The site on this target, a small CPxCG-related zinc finger protein from Halobacteriales, poses a mixed chemical problem. Its largely helical surface sets leucines and a tyrosine among arginines and glutamines, so a binder must cover nonpolar patches without leaving polar groups stranded.

Target sequence: MDCATCGGDTLLVSAPDLGAYLPGEPETVSVCRSCLSVAPAETEPTDDRTAVAALSTGLPDDPDTALALALFVTLCESLALYRSEIEVLVERIERAGVDPLSALDYLQEDPALDLALDVERRRHQLVQLLD

Starting nanobody, numbered sequentially along the chain: QVQLQESGGGLEQPGGSLRLSCATSGVTFGFYLVGWYRQAPGKQRELVATFLEPFGIEYADFVEGRFTISRDNAKNTVYLQMNGLRPEDTAVYYCHAISETSSGLDVDEYWGQGTQVTVSS

The predicted pose of the binder on its target:
Amino acid sequence: MDCATCGGDTLLVSAPDLGAYLPGEPETVSVCRSCLSVAPAETEPTDDRTAVAALSTGLPDDPDTALALALFVTLCESLALYRSEIEVLVERIERAGVDPLSALDYLQEDPALDLALDVERRRHQLVQLLD
Amino acid sequence: QVQLQESGGGLEQPGGSLRLSCATSGVTFGFYLVGWYRQAPGKQRELVATFLEPFGIEYADFVEGRFTISRDNAKNTVYLQMNGLRPEDTAVYYCHAISETSSGLDVDEYWGQGTQVTVSS
């Protein structure tokens, strides 16, 4: 299935615990292999969640944390709108031992990825938000 | 200053069609959300259809595939094509938008003045 954001190939994975952050509370999400965009999916999952963690060495090995980080990147495209969801995701990611701003910096420079997010602008906003 | 101007409302027969337009101006950072709400007399305002970045388009359940939201970015205009109109679609239809503030950490919400849609019984 093609990514609506960049046209890249997507993984279809089970992520019922992310439903509260997405329109329609989906049980399956797509994750773009190229830009990490997460979106609701209406089809059955076709990929193991460990495949998300494998998209970049900058992603945590734990699939749940890797998915949370991918969703964090996605929501930051509309940061002010999803401010409270982003704050909850950041807390979750930090509890798993990951600094989300450091991870974002690494993901921006990973040649395997091509993020849609304007990382430099959003990083400034995130520093202010998370103080 | 952001402005939203609706047009295209009117009187229609059941099963008929109308196309609503919302001309937008004055936005600096683009909209996170732009779309349509409606309010029938004595009822609360309710979502009809909206663009919602980054996820795309959301429709209310009652739309049931009858309405289509679209946009023309060159004209800064959002449309609602309404087909298969029913008497219960009678309402004032409002253009609605959310953008970020200049700080980038909060949102501003905007409403148009509304356009009346009336579907005869």

All structures and binding effects here were computed, and none has been tested experimentally. Each variant was built on and compared with the best design so far, called the template.

## Variant 1

With Phe29Tyr in CDR1 and Gly104Thr in CDR3, the predicted verdict for binding was impairment. Tyr29 lost the phenylalanine's faint contact with target Arg121. Thr104 settled against target Gln125 but no longer grazed Leu79 and Ala80. These small changes did not clearly explain the decline.

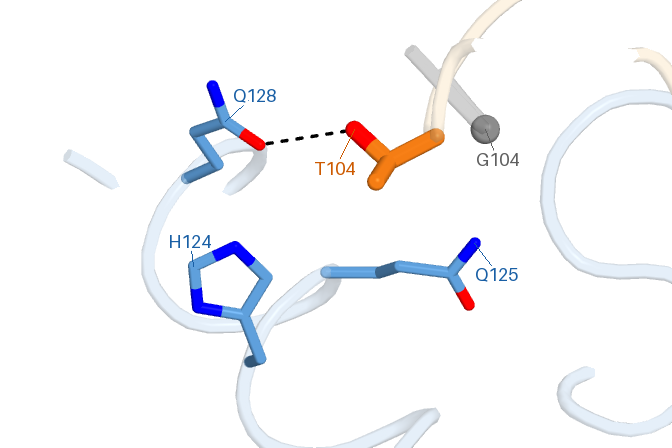
Gly104Thr beside target His124, Gln125 and Gln128, with the old side chain gray, the new one orange and target residues blue. These views use one predicted model apiece and draw its polar contacts as dashes; the text counts only contacts that most of the models share.

## Variant 2

Relative to the template, Phe55Tyr in CDR2 with Leu105Arg in CDR3 was predicted to strongly disfavor complex formation. No reliable pose emerged. Phe55 had lain against target Leu22, Pro23, Leu75 and Tyr82, where a hydroxyl might be costly to bury. Leu105 had hydrogen-bonded through its backbone to target Arg83, which could repel another arginine.

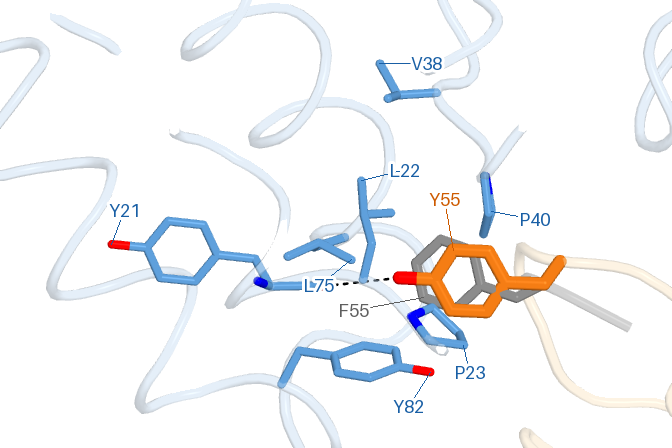
Phe55Tyr among target Leu22, Pro23, Leu75 and Tyr82.

## Variant 3

My read on Gly56Gln in CDR2 with Val107Ser in CDR3 was a probable loss in modeled affinity. Position 56 made no lasting contact either way. Val107 had covered target Ala80, which the smaller, polar serine only brushed. Binder Ser103 gained a backbone hydrogen bond to target Gln125, but binder Asp106 lost its salt bridge to Arg83, plausibly a poor exchange.

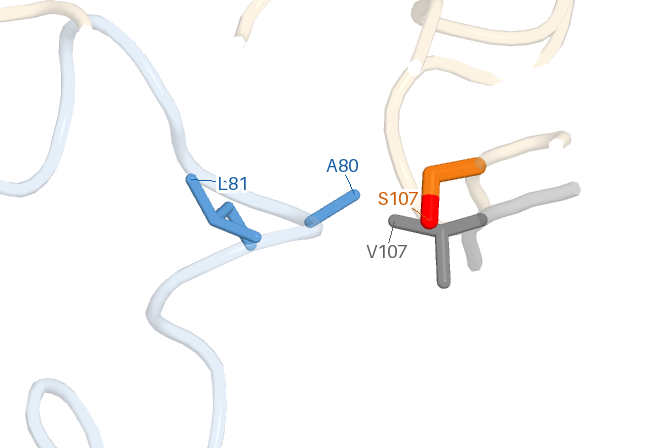
Val107Ser near target Ala80 and Leu81.

## Variant 4

When Tyr32Asp and Leu105Ile were introduced, predicted binding improved, and this variant became the template. Tyr32 in CDR1 had rested on target Ser78, Ala80 and Leu81. The aspartate gave up Ala80, kept Leu81 and hydrogen-bonded to Ser78. Ile105 retained the Gln125 contact and the backbone bond to Arg83 while adding target Leu79 and Gln128, suggesting a better fit for its branched shape. Binder Leu52 and Phe55 also picked up target Pro23 and Thr74, respectively. Either mutation could have driven the gain.

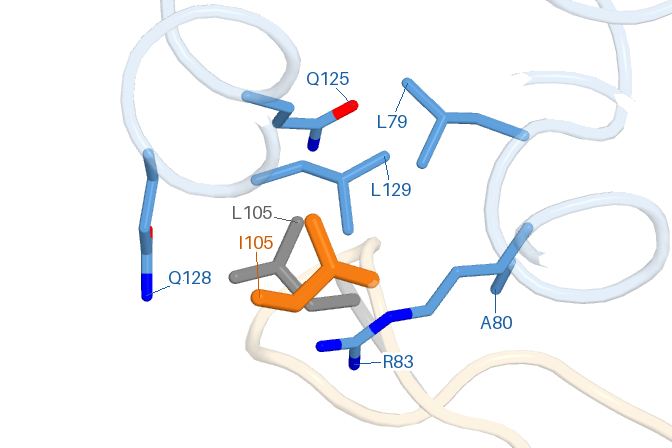
Leu105Ile among target Leu79, Arg83, Gln125 and Gln128.

## Variant 5

Pro54Phe in CDR2 with Gly104Arg seemed, in the models, to weigh heavily against complex formation. The nanobody could not be placed with confidence. Pro54 had leaned on target Tyr82, while Gly104 had skimmed Leu79, Ala80, Arg122 and Gln125. Both replacements added bulk, and Arg104 may also have brought positive charge too near target Arg122.

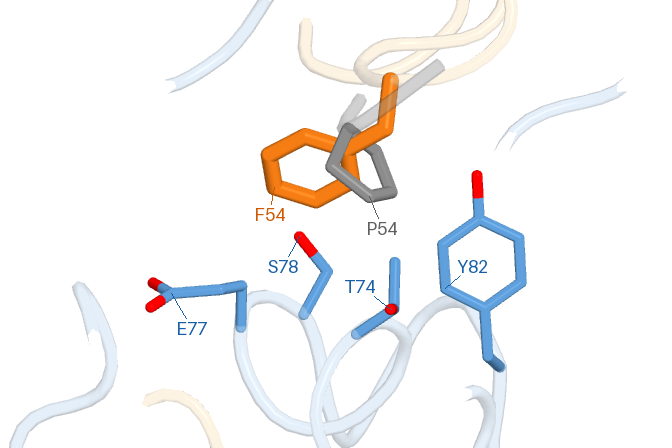
Pro54Phe near target Thr74, Glu77, Ser78 and Tyr82.

## Variant 6

I read Gly104Val with Ile105His as a probable large loss in predicted affinity. No dependable complex was found. Valine may have restricted a loop that relied on glycine's flexibility, while histidine put a polar ring where isoleucine had fitted against target Leu79, Gln125 and Gln128.

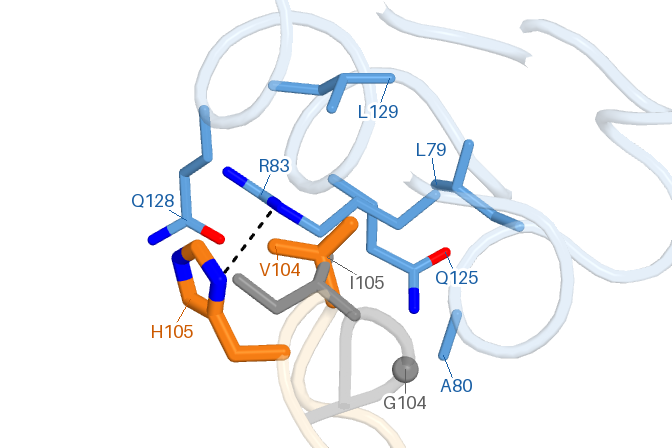
Gly104Val and Ile105His near target Leu79, Arg83, Gln125 and Gln128.

## Variant 7

Introducing Asp32Glu and Glu100Tyr severely impaired predicted binding. The pose became uncertain. Glu100 in CDR3 had formed salt bridges with target Arg121 and Arg122, which neutral tyrosine could not replace. Glu32 kept its charge, but its extra length may have spoiled the hydrogen bond to target Ser78.

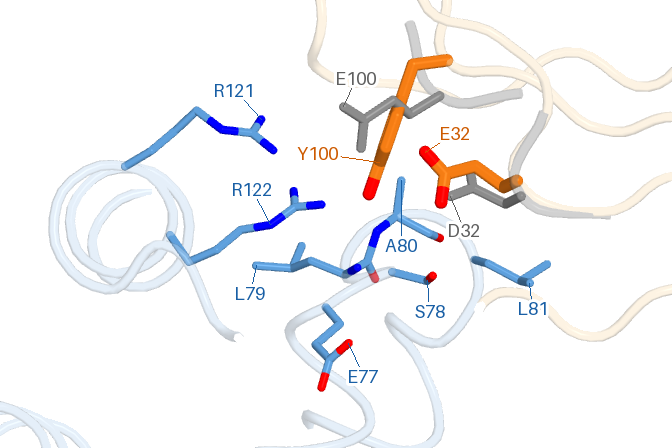
Glu100Tyr and Asp32Glu laid onto the earlier design's pose, near target Ser78, Leu81, Arg121 and Arg122.

## Variant 8

Compared with the template, Glu58Asp in CDR2 with Gly104Asp was computed to make complex formation much less favorable. No convincing arrangement remained. Glu58 had only grazed target Pro23, so the old contacts explained little. Acid at position 104, despite target Arg122 nearby, did not help in this pairing.

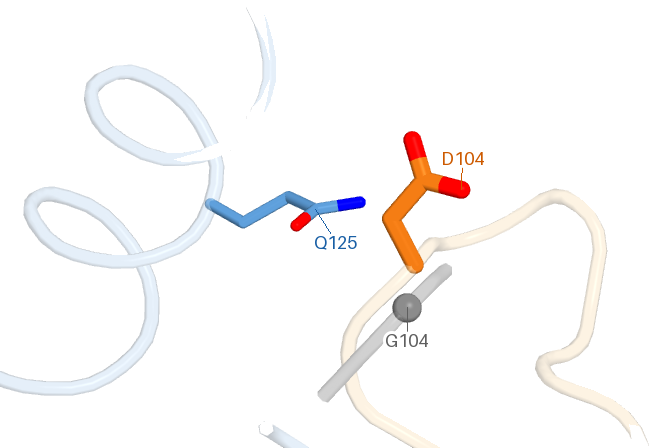
Gly104Asp beside target Gln125.

## Variant 9

For Asp32Pro with Pro54Ile, my reading was a probable gain in computed affinity, and both were carried forward. Pro32 kept target Leu81 but lost the Ser78 hydrogen bond. Where Pro54 had reached only Tyr82, Ile54 also met target Thr74, Leu75 and Glu77, and this wider nonpolar coverage may have paid for the loss. Binder Leu33, Glu100 and Ile105 gained contacts with target Leu81, Ala80 and Leu129, respectively, although binder Glu53 lost a backbone bond to Tyr82.

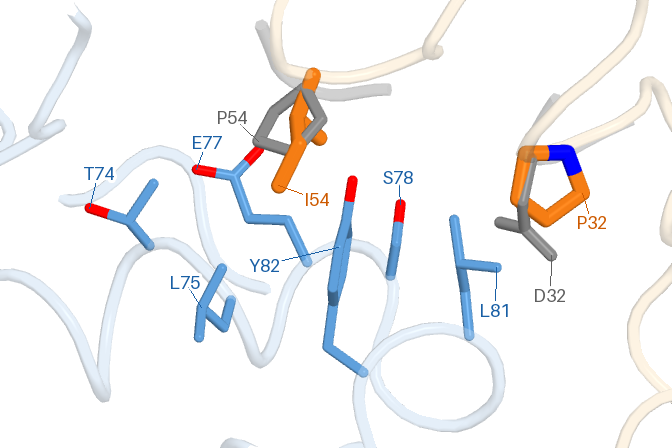
Pro54Ile and Asp32Pro near target Thr74, Leu75, Glu77, Leu81 and Tyr82.

## Variant 10

With Leu52Tyr in CDR2 and Gly104His, the forecast was weaker binding. Tyr52 pressed on target Pro23, which leucine had only brushed, while His104 made the same slight contacts as glycine. Binder Glu53 gained a hydrogen bond to target Ser78. However, Glu100 lost its bridge to Arg122, and the recent Leu33 and Ile105 contacts with target Leu81 and Leu129 disappeared. The larger residues may have shifted the fit.

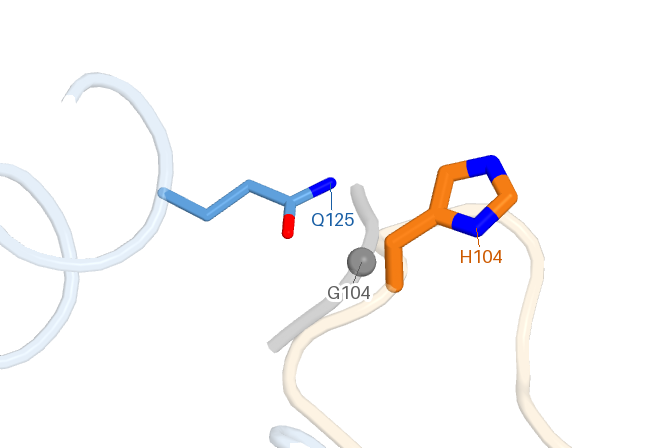
Gly104His beside target Gln125.

## Variant 11

Phe55Glu with Gly104Thr appeared to sharply disfavor the modeled complex. No trustworthy pose was obtained. Phe55 had been contacting target Leu22, Pro23, Pro40, Thr74, Leu75 and Tyr82, a largely nonpolar patch ill suited to a carboxylate. Because Thr104 had allowed a pose on the starting template, Glu55 was the likelier cause.

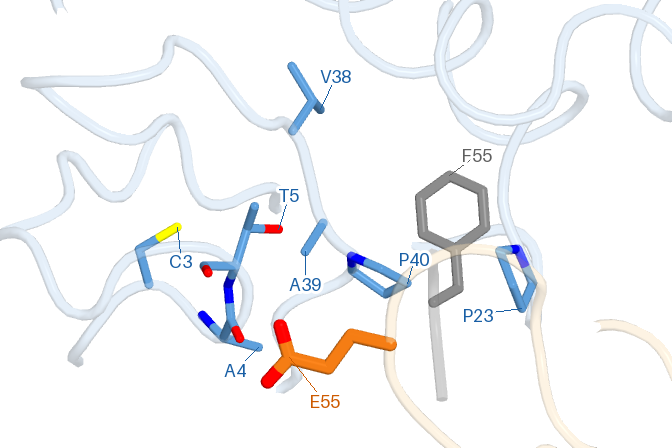
Phe55Glu laid onto the earlier design's pose, near target Pro23, Val38 and Pro40.

## Variant 12

My assessment of Ile98Arg with Ile105Lys, both in CDR3, was a steep drop in expected affinity. The models could not settle on a pose. Ile98 had covered target Leu81, and Ile105 had covered Leu79, Gln125, Gln128 and Leu129. Both mutations put positive charge on nonpolar contacts in an arginine-rich site, a plausible double penalty.

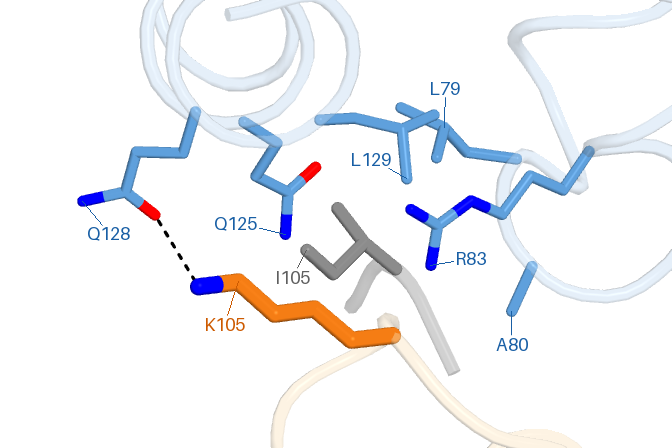
Ile105Lys among target Leu79, Arg83, Gln125, Gln128 and Leu129.

## Variant 13

Once Gly104Arg and Ile105Trp were introduced, predicted binding was far poorer. The placement was unreliable. Tryptophan kept position 105 hydrophobic but may have been too large for the space between target Leu79 and Leu129. Arg104 had also been present when variant 5 lost its pose, so size at 105 could not be blamed alone.

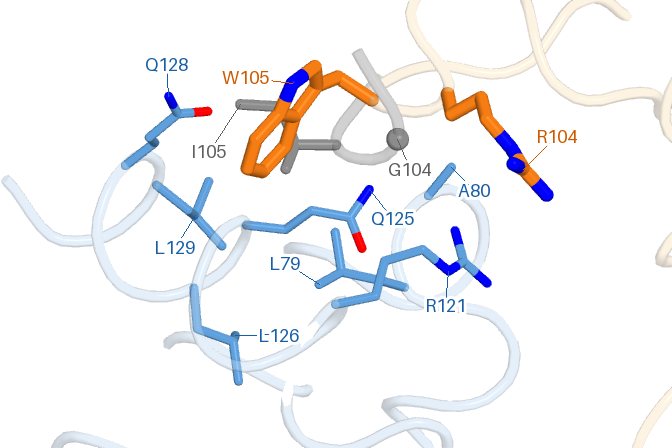
Ile105Trp and Gly104Arg near target Leu79, Arg121, Gln125 and Leu129.

## Variant 14

Relative to the template, Pro32Asp with Glu58Val was predicted to favor complex formation, and both were kept. Asp32 restored the hydrogen bond to target Ser78 while holding Leu81. Val58 lay on target Pro23 as glutamate had, but without a charge beside that nonpolar ring. Binder Leu33, Phe55 and Glu100 lost contacts with target Leu81, Pro40 and Ala80, respectively, so better-matched chemistry may have mattered more than coverage.

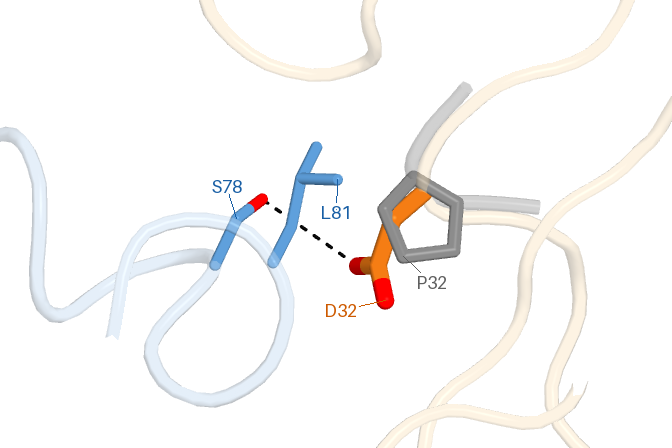
Pro32Asp beside target Ser78 and Leu81.

## Variant 15

I took Asp32Gly with Asp106Asn as a probable loss in modeled affinity. Gly32 lacked the bond to target Ser78 and scarcely reached Leu81. In CDR3, Asn106 reduced the salt bridge with target Arg83 to a neutral hydrogen bond. A new bond from binder Glu53 to Ser78 apparently did not compensate.

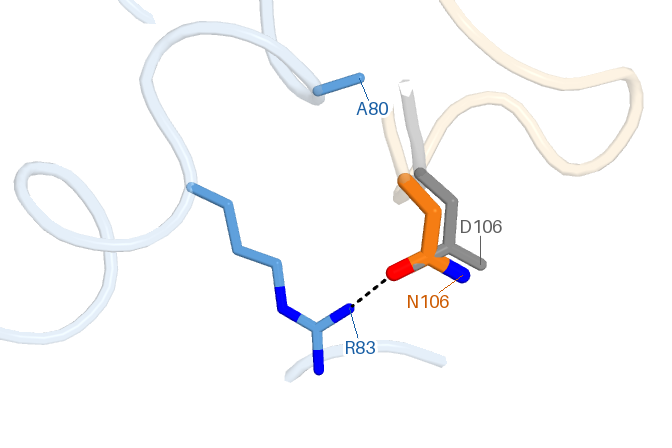
Asp106Asn near target Ala80 and Arg83.

## Variant 16

With Leu52Phe and Asp106Tyr in place, the computed verdict was impaired binding. Phe52 only brushed target Tyr82 and lost leucine's light touch on Pro23. Tyr106 lay against target Arg83, but the ring probably could not make up for the missing charge pair, even with binder Leu33 regaining Leu81.

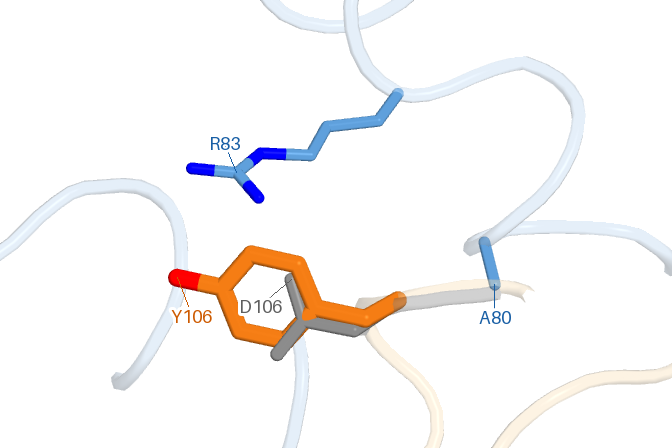
Asp106Tyr near target Ala80 and Arg83.

## Variant 17

Ile105Phe with Asp106Pro was predicted to disfavor the complex greatly. Phe105 kept target Leu79 and Gln125 and added Ala80 and Leu129, but lost Gln128 and the backbone bond to Arg83. Pro106 made no stable contact. Both polar links to Arg83 were therefore gone, which likely outweighed the new packing.

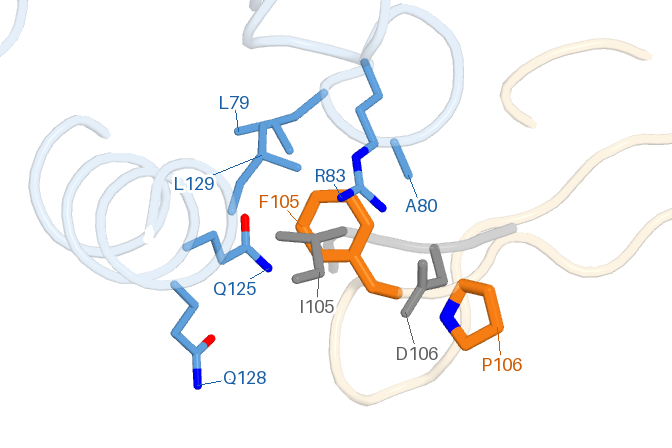
Ile105Phe and Asp106Pro near target Leu79, Ala80, Arg83, Gln125 and Leu129.

## What the target wants

The best design was variant 14, carrying Tyr32Asp, Pro54Ile, Glu58Val and Leu105Ile. Its interface was modeled with confidence, and its predicted binding was far better than that of the starting nanobody.

Final sequence: QVQLQESGGGLEQPGGSLRLSCATSGVTFGFDLVGWYRQAPGKQRELVATFLEIFGIVYADFVEGRFTISRDNAKNTVYLQMNGLRPEDTAVYYCHAISETSSGIDVDEYWGQGTQVTVSS

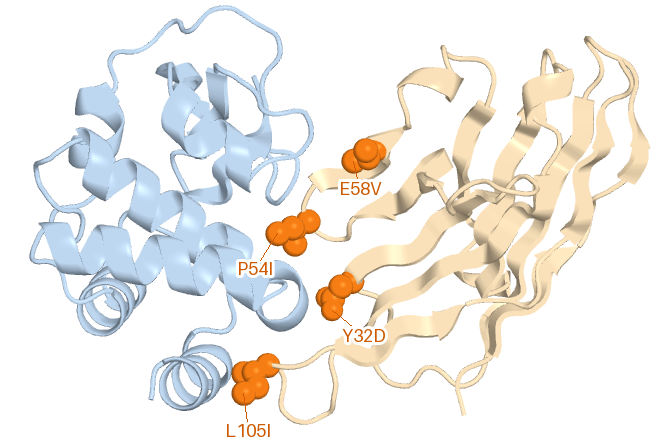
The whole final complex, with the target pale blue, the binder pale orange and side chains that differ from the start as orange spheres.

Mutations came in pairs, so preferences at single positions remain inferences. The predictions favored a nonpolar CDR2 face, with Ile54 and Phe55 over target Thr74, Leu75 and Tyr82, Phe55 also reaching Leu22 and Pro23, and Val58 on Pro23. In CDR3 they favored aliphatic side chains: Ile98 on target Leu81, Val107 on Ala80, and Ile105 against Leu79, Gln125 and Gln128, with its backbone bonded to Arg83.

Around this packing, the models favored acids, with binder Glu100 paired to target Arg121 and Arg122, and Asp106 to Arg83. Aspartate at binder position 32 supplied a hydrogen bond to target Ser78, although proline there also appeared in an improved variant.

The predictions argued against adding positive charge to CDR3, removing the acids at 100 or 106, making position 55 more polar, or placing rings at 52 or 105. Every variant that replaced Gly104 also fared worse, so the models favored leaving it as glycine.